Minibinder mutations against a Nostoc pentapeptide repeat protein

The target is a pentapeptide repeat-containing protein from an unclassified Nostoc.

Target sequence: MRGVDLCNINLEGSILIIDLSGAILRKANLRNTLWGDHCSCQEADFSGSDFTGINNESSCVFLRCNFSNTIWNQADLWQSTFEDCDLTDVNFDNADFSEVKLYG

Starting binder: SSQTYSPAQLEGMIKFSDMLEESIKKFKKRVEEMKKKLKKKGADEEEKRRYDMLVKQLDLAEENLKKFKQTILQAQQQ

Computed backbone of the complex, before any changes:
């Protein structure tokens, strides 16, 4: 998926068992998506995207991804890892990140 | 005045739709395996609720993939 332009795409309710490394998903609708097995993303651009209601089936690993200006209301990514990600202007106030690992 | 897609985006969307379809196929197998496990042992209510949620997610994902493919097809005809 590296370099693939998926900006402004509507993926609401999708099941994402996909390696999105290098994908460009700026301002995407990712509401109520389920992220699962083999979900590992490196260097993806999710900036400005809506992750409201996102859930996972298994832990996910995000490495060097851009999550700036994203929305995480009612998100649940239990035991997932964010390493060296850009989390600028992210609002986690209504997210369940109690067991999420943040490195970098 | 609906959302328009560049040729590069449309090419990416086509490739991505195949990957979404594969995701659904993998998830269907997992849901069927859960169904079989729930039948073989006394199911607790948490496992039943989780199974029901996953079935609803699968139904939604199949519906949304259908809409996504229709969007691609319409864009290709323009």
């Amino acid at each position: 998926m590296r370099g693939v332009d998926l900006c402004n795409i509507n993926l609401e309710g999708s099941i994402l068992i996909i390696d999105l490394s290098g994908a460009i998903l700026r301002k995407a609708n990712l509401r109520n998506t389920l992220w699962g097995d083999h979900c590992s993303c490196q260097e993806a651009d999710f900036s400005g995207s809506d992750f409201t209601g996102i859930n996972n089936e298994s832990s996910c690993v995000f490495l060097r991804c851009n999550f700036s200006n994203t929305i995480w209301n009612q998100a649940d990514l239990w035991q997932s890892t964010f390493e060296d990600c850009d989390l600028t202007d992210v609002n986690f106030d209504n997210a369940d990140f109690s067991e999420v690992k943040l490195y970098g | 005045s609906s959302q328009t897609y560049s040729p590069a985006q449309l090419e990416g969307m086509i490739k991505f739709s195949d990957m979404l379809e594969e995701s659904i196929k993998k998830f269907k197998k997992r849901v069927e395996e859960m169904k079989k496990k729930l039948k073989k042992k006394g199911a607790d209510e948490e496992e039943k609720r989780r199974y029901d949620m996953l079935v609803k997610q699968l139904d939604l994902a199949e519906e949304n993939l259908k809409k996504f493919k229709q969007t691609i097809l319409q864009a290709q005809q323009q």

All structures and binding outcomes here are computed, not measured.

Trial 1. The mutation is R to K at position 30, in the binder's first helix. Neither this variant nor the reference, initially the starting binder, is predicted to bind better, so the reference stays. R30 lies against target D37 and E57 and forms salt bridges with both. Lysine loses the packing but keeps the bridges, suggesting that either positive side chain suits this acidic pair.

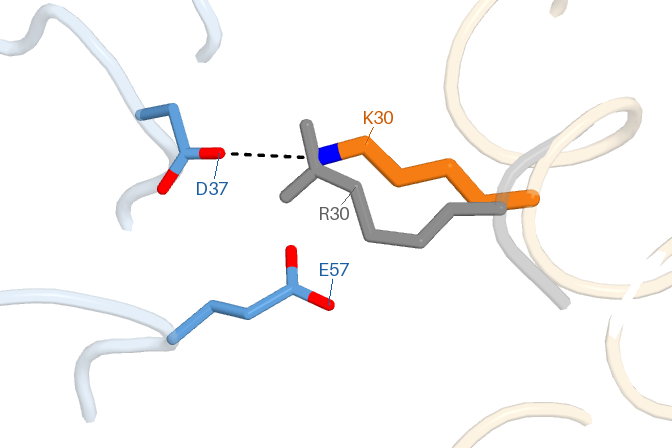
R to K at position 30 beside target D37 and E57, with the old side chain gray, the new one orange and target residues blue. Each close-up shows one of several predicted models, with close polar atoms joined by dashes; a bond that most other predictions lack is treated as absent in the text.

Trial 2. Changing R to H at position 50, in the second helix, probably leaves predicted affinity unchanged and is not kept. Both side chains only graze target E57, so there is little to lose.

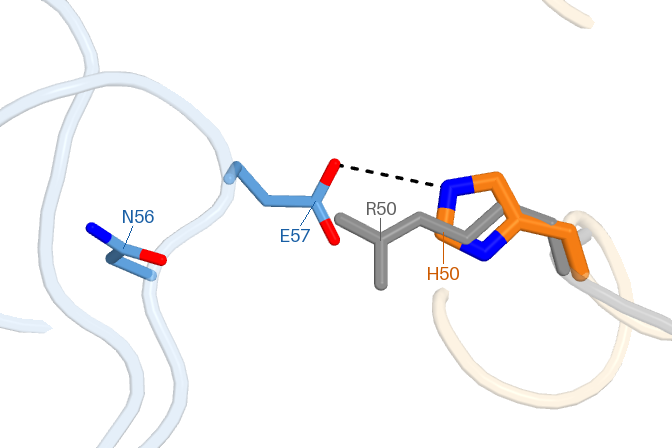
R to H at position 50, with target N56 and E57.

Trial 3. Four mutations come together: S to L at position 23, R to Y at 30, Q to L at 57 and A to F at 61. Predicted affinity falls far below the reference, and no reliable pose emerges. The set removes the salt bridges and the side chains that hydrogen-bond to the target backbone, S23 at I17 and Q57 at G13 and N32. It also adds bulk where A61 meets target I15. Any of these could be responsible.

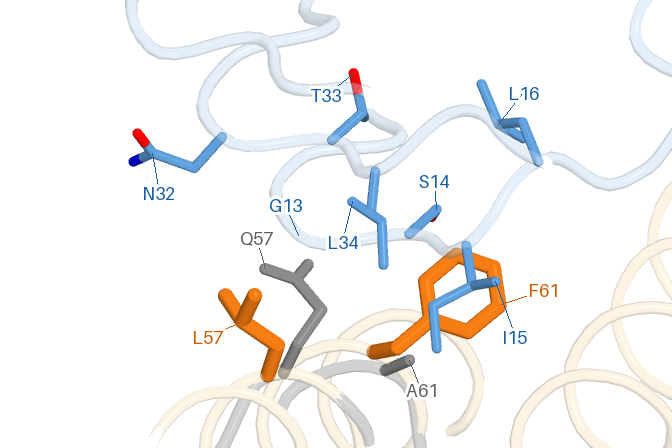
Q to L at position 57 and A to F at 61, overlaid on the reference pose near target G13, I15, N32 and L34.

Trial 4. With F to M at position 16, in the first helix, the model gives a better binder, which becomes the reference. F16 sits among target M1, L6, L11, I18 and L20. Methionine keeps only the first three, while binder S23 gains a hydrogen bond to the backbone of target I15. A flexible side chain may let the helix settle more comfortably on this hydrophobic patch than a rigid ring does.

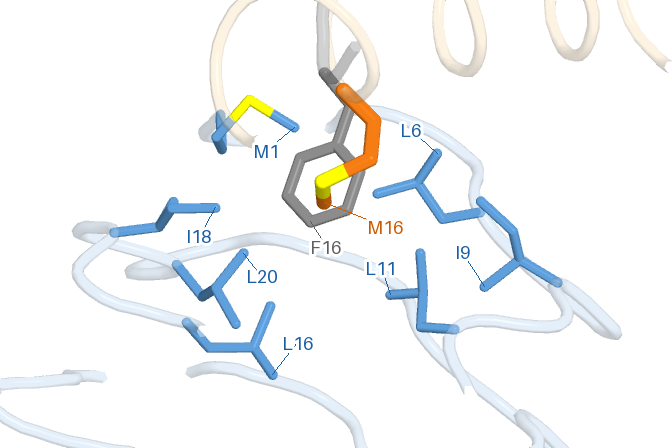
F to M at position 16, among target M1, L6, L11, I18 and L20.

Trial 5. The affinity predicted for K to Y at position 41 about equals that of the reference, which stays. Neither side chain at this loop position makes lasting contact with the target.

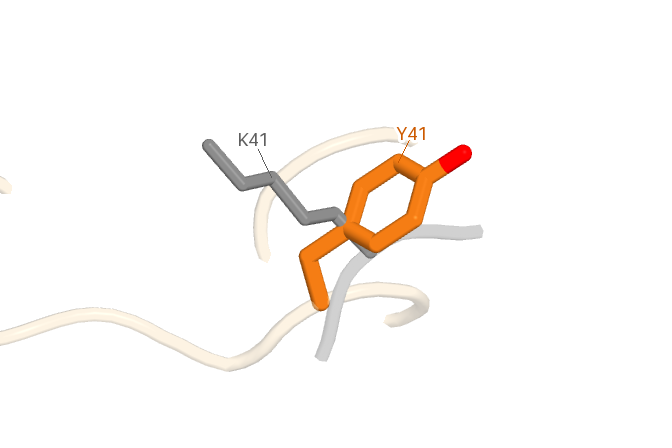
K to Y at position 41, with no target residue close enough to draw.

Trial 6. In the modelled complex, M to F at position 13 is affinity-neutral and is not kept. This first-helix methionine only brushes target L6 and I9, whereas phenylalanine packs against both. The contacts do not explain why that brings no gain.

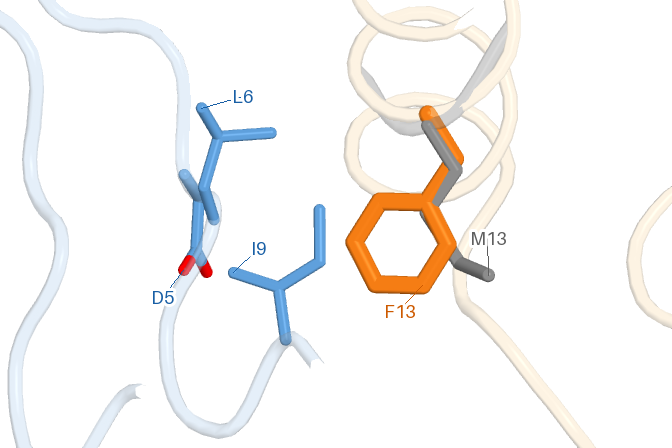
M to F at position 13, beside target D5, L6 and I9.

Trial 7. Between the reference and a variant with K to R at position 36, the prediction has no real preference, so lysine stays. Both keep a positive charge late in the first helix, and neither engages the target.

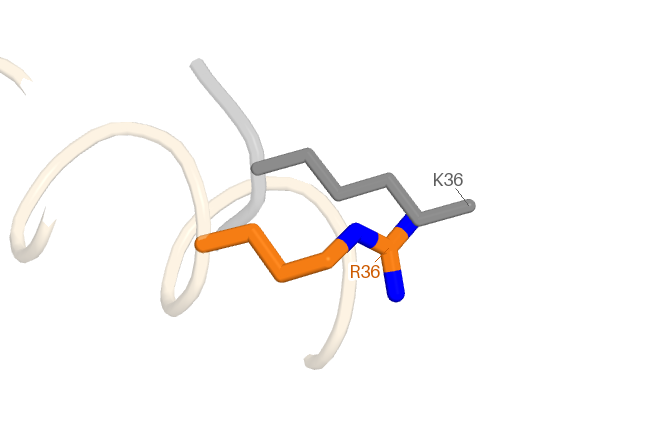
K to R at position 36, with no target residue near enough to show.

Trial 8. This trial combines G to V at position 12, M to I at 19, F to L at 27 and N to L at 64. The prediction flags a large loss of affinity and cannot place the binder with confidence. In the reference, G12 skims target V4 and L6, M19 covers target M1 and I18, F27 covers target I15 and L34, and N64 hydrogen-bonds to the backbone of target E12. Leucine cannot make that bond, and the branched residues at 12 and 19 may fit the helix poorly, but no cause is isolated.

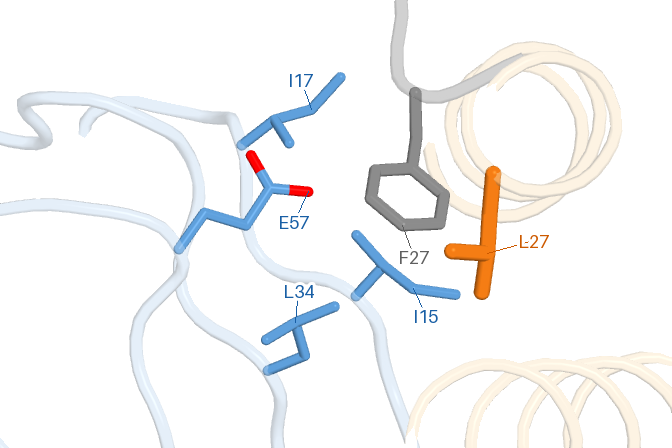
F to L at position 27, with target I15, I17, L34 and E57.

Trial 9. The mutations are K to V at position 15, S to W at 23, R to N at 30 and R to N at 50. Predicted affinity is greatly diminished, with no dependable pose. K15 rests on target M1 in the reference, and valine shortens that reach. The set also removes two positive charges near target E57 and puts a large ring where serine bonds to the target backbone. Lost charge and crowding are both plausible causes.

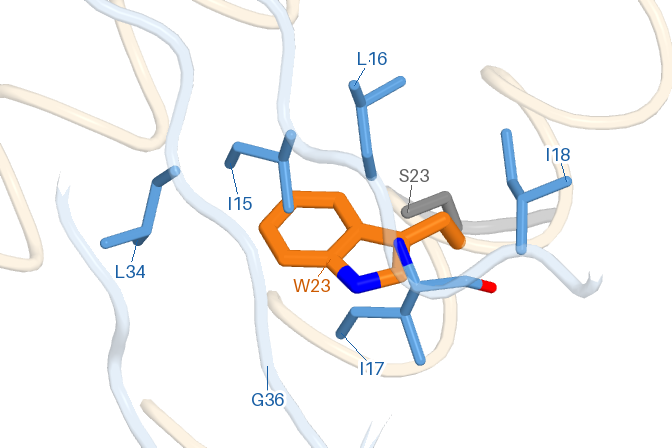
S to W at position 23, overlaid on the reference pose near target I15, L16, I17 and I18.

Trial 10. Next come M to S at position 19, S to L at 23, Q to W at 57 and N to W at 64. The variant is predicted to be a much worse binder, and its placement is uncertain. Serine offers little to target M1 and I18, while three polar residues that bond to the target backbone give way to bulky ones. Their separate effects cannot be told apart here.

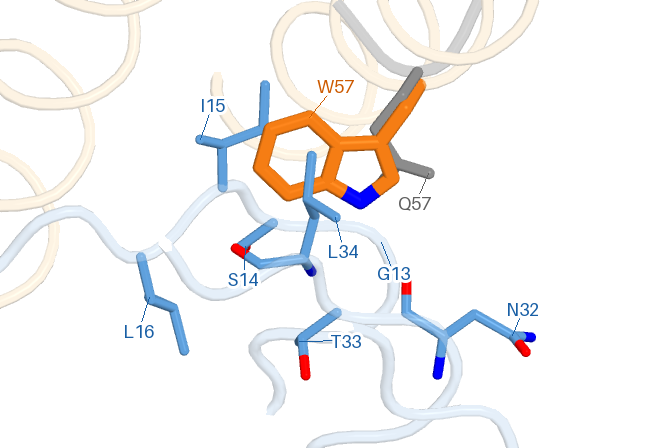
Q to W at position 57, overlaid on the reference pose near target G13, I15, N32 and L34.

Trial 11. The predicted affinity with K to R at position 15, F to W at 27, L to V at 60 and N to H at 64 roughly matches the reference, which stays. R15 loosens the contact with target M1. W27 keeps target I15 and L34 and adds E57, and V60 still meets target G13. H64 trades the bond to target E12 for bonds to the N10 backbone and S14. These changes largely preserve chemical character, though gains and losses may also cancel.

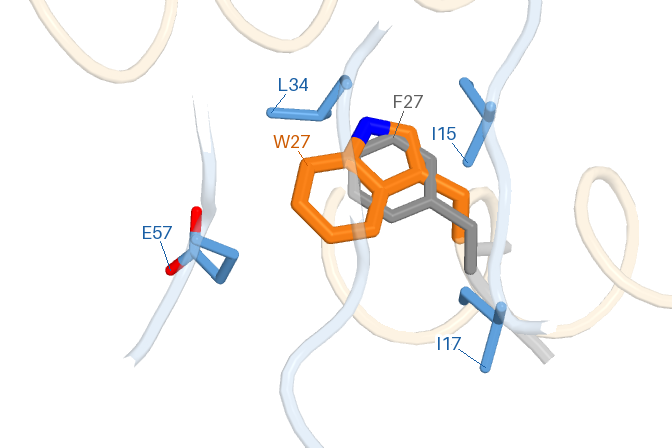
F to W at position 27, beside target I15, I17, L34 and E57.

Trial 12. Together, G to M at position 12, K to Q at 15, S to F at 23 and K to L at 26 sharply reduce predicted affinity. M12 gains packing against target M1, V4 and L6, but Q15 lets go of target M1 and L26 of target I17. F23 lies on target L16, I17 and I18 without serine's hydrogen bonds. Binder M16, M19 and L20 each lose a contact, as though the added bulk displaces the first helix.

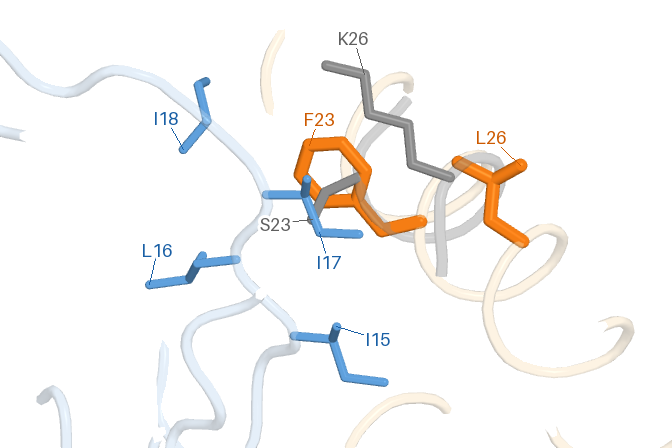
S to F at position 23 and K to L at 26, against target I15, L16, I17 and I18.

Trial 13. Here S to W at position 23 stands alone, and the reference is by far the better predicted binder. Tryptophan packs against target L16, I17 and I18 but gives up the bonds to the I15 and I17 backbone. Binder L20 and K26 also lose their contacts. The site appears to need a small hydrogen-bonding residue, which fits the poor showing of every variant with L, F or W here.

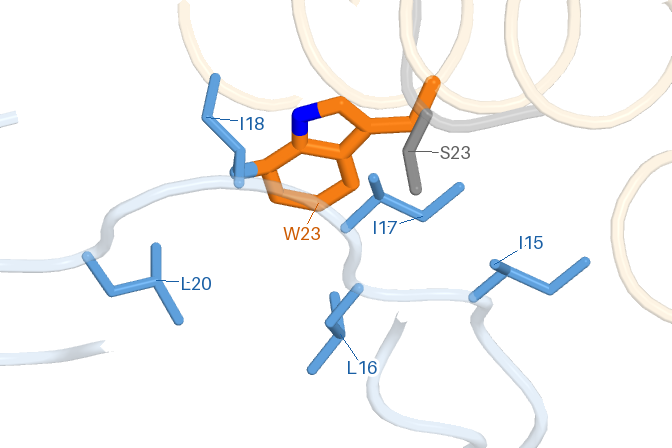
S to W at position 23, with target I15, L16, I17, I18 and L20.

Trial 14. Changing Q to W at position 57 alone probably has little effect on predicted affinity and is not kept. Glutamine's bonds to the backbone of target G13 and N32 disappear, and the ring lies on target N32, T33 and L34. Packing may compensate here, so this mutation by itself is unlikely to explain trial 10.

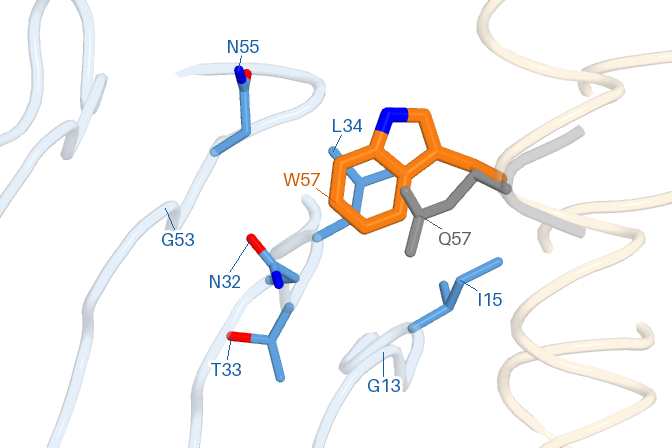
Q to W at position 57, beside target G13, N32, T33 and L34.

Trial 15. This set is K to Y at position 15, M to L at 19, R to H at 30 and A to I at 61. Predicted affinity is lower than the reference's, so it is dropped. Y15, L19 and I61 keep their predecessors' partners, but H30 loses both salt bridges and only grazes target E57. Binder S23 and Q57 each lose a backbone hydrogen bond, though new ones form near the binder's N-terminus. The missing charge is a plausible contributor but is not isolated.

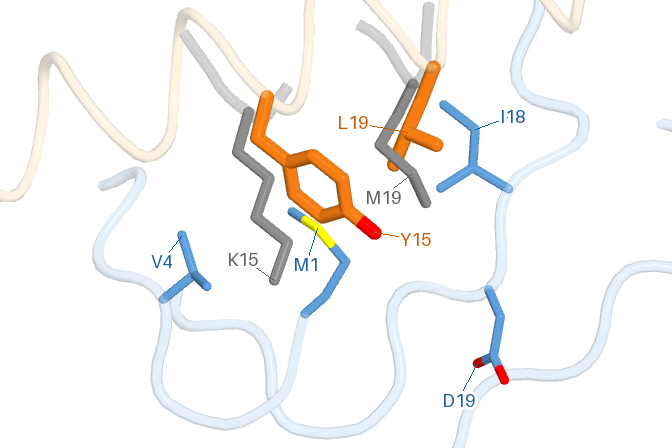
M to L at position 19 and K to Y at 15, near target M1, V4, I18 and D19.

Trial 16. Combining K to I at position 15, F to M at 27, R to K at 30 and R to H at 50 gives a better predicted binder, and all four enter the reference. Binder I15 offers target M1 a wholly nonpolar partner, and M27 keeps target I15 while releasing L34. K30 retains both salt bridges, and H50 hydrogen-bonds to target E57. Binder L54 and L58 now reach target E57 and I15, respectively, suggesting a closer fit of the second helix. The mutations at 30 and 50 were each neutral in the starting binder, so the gain may come from the other two or from the combination.

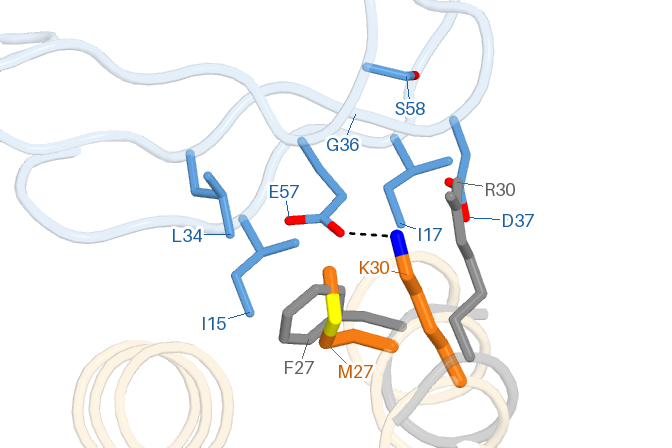
R to K at position 30 and F to M at 27, with target I15, L34, D37 and E57.

Trial 17. The affinity predicted for Q to K at position 57 is level with the reference, so glutamine stays. Lysine keeps only the contact with target L34, and binder L60 leaves target G13. The contacts do not explain the tolerance, but as in trial 14, glutamine's hydrogen bonds seem dispensable.

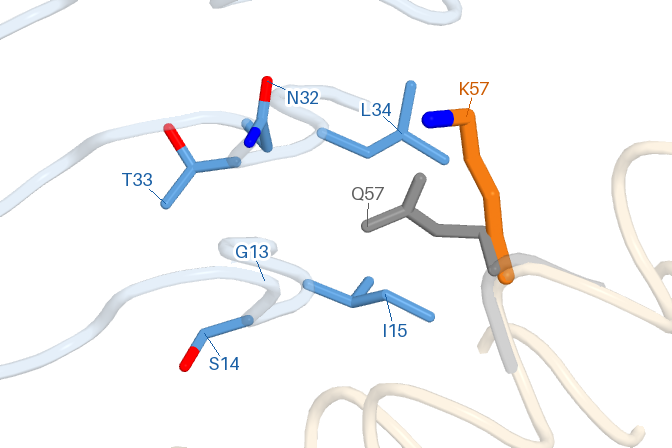
Q to K at position 57, near target G13, I15, N32 and L34.

The best design is that of trial 16, which also carries the mutation from trial 4. It is predicted to bind better than the starting binder, with a confidently modelled interface.

Final binder: SSQTYSPAQLEGMIIMSDMLEESIKKMKKKVEEMKKKLKKKGADEEEKRHYDMLVKQLDLAEENLKKFKQTILQAQQQ

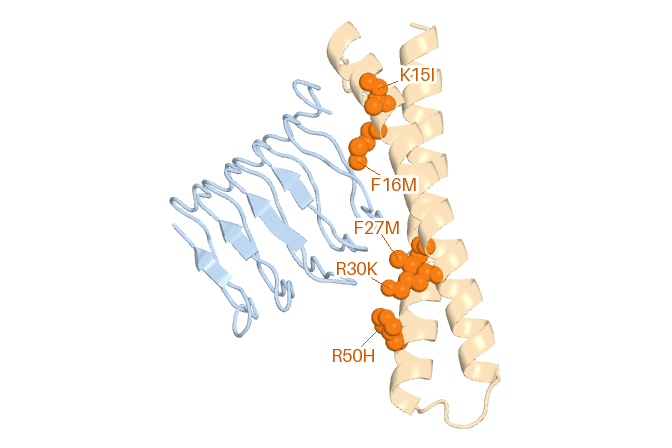
The final complex, with the target pale blue, the binder pale orange and side chains that differ from the start as orange spheres.

The predictions favor two helices laid across the target's loops, with nonpolar side chains at binder positions 15, 16, 19 and 20 covering the patch around target M1 and I18. Methionine is preferred to phenylalanine at 16, and in the final model it reaches target L6, L11, I18 and L20. Binder M27, L58 and A61 gather around target I15, although their individual contributions are untested.

Among the polar contacts, the predictions favor a small hydrogen-bonding residue at binder position 23, against the backbone of target I17, and lysine or arginine at 30, facing target D37 and E57. Every variant lacking that charge or the hydrogen-bonding side chain at 64 fares worse, though always alongside other mutations. Position 57 tolerates Q, W or K, while the changes at 13, 36 and 41 bring nothing. The clearest thing to avoid is bulk at position 23, where extra hydrophobic contact appears not to repay the loss of serine's close fit.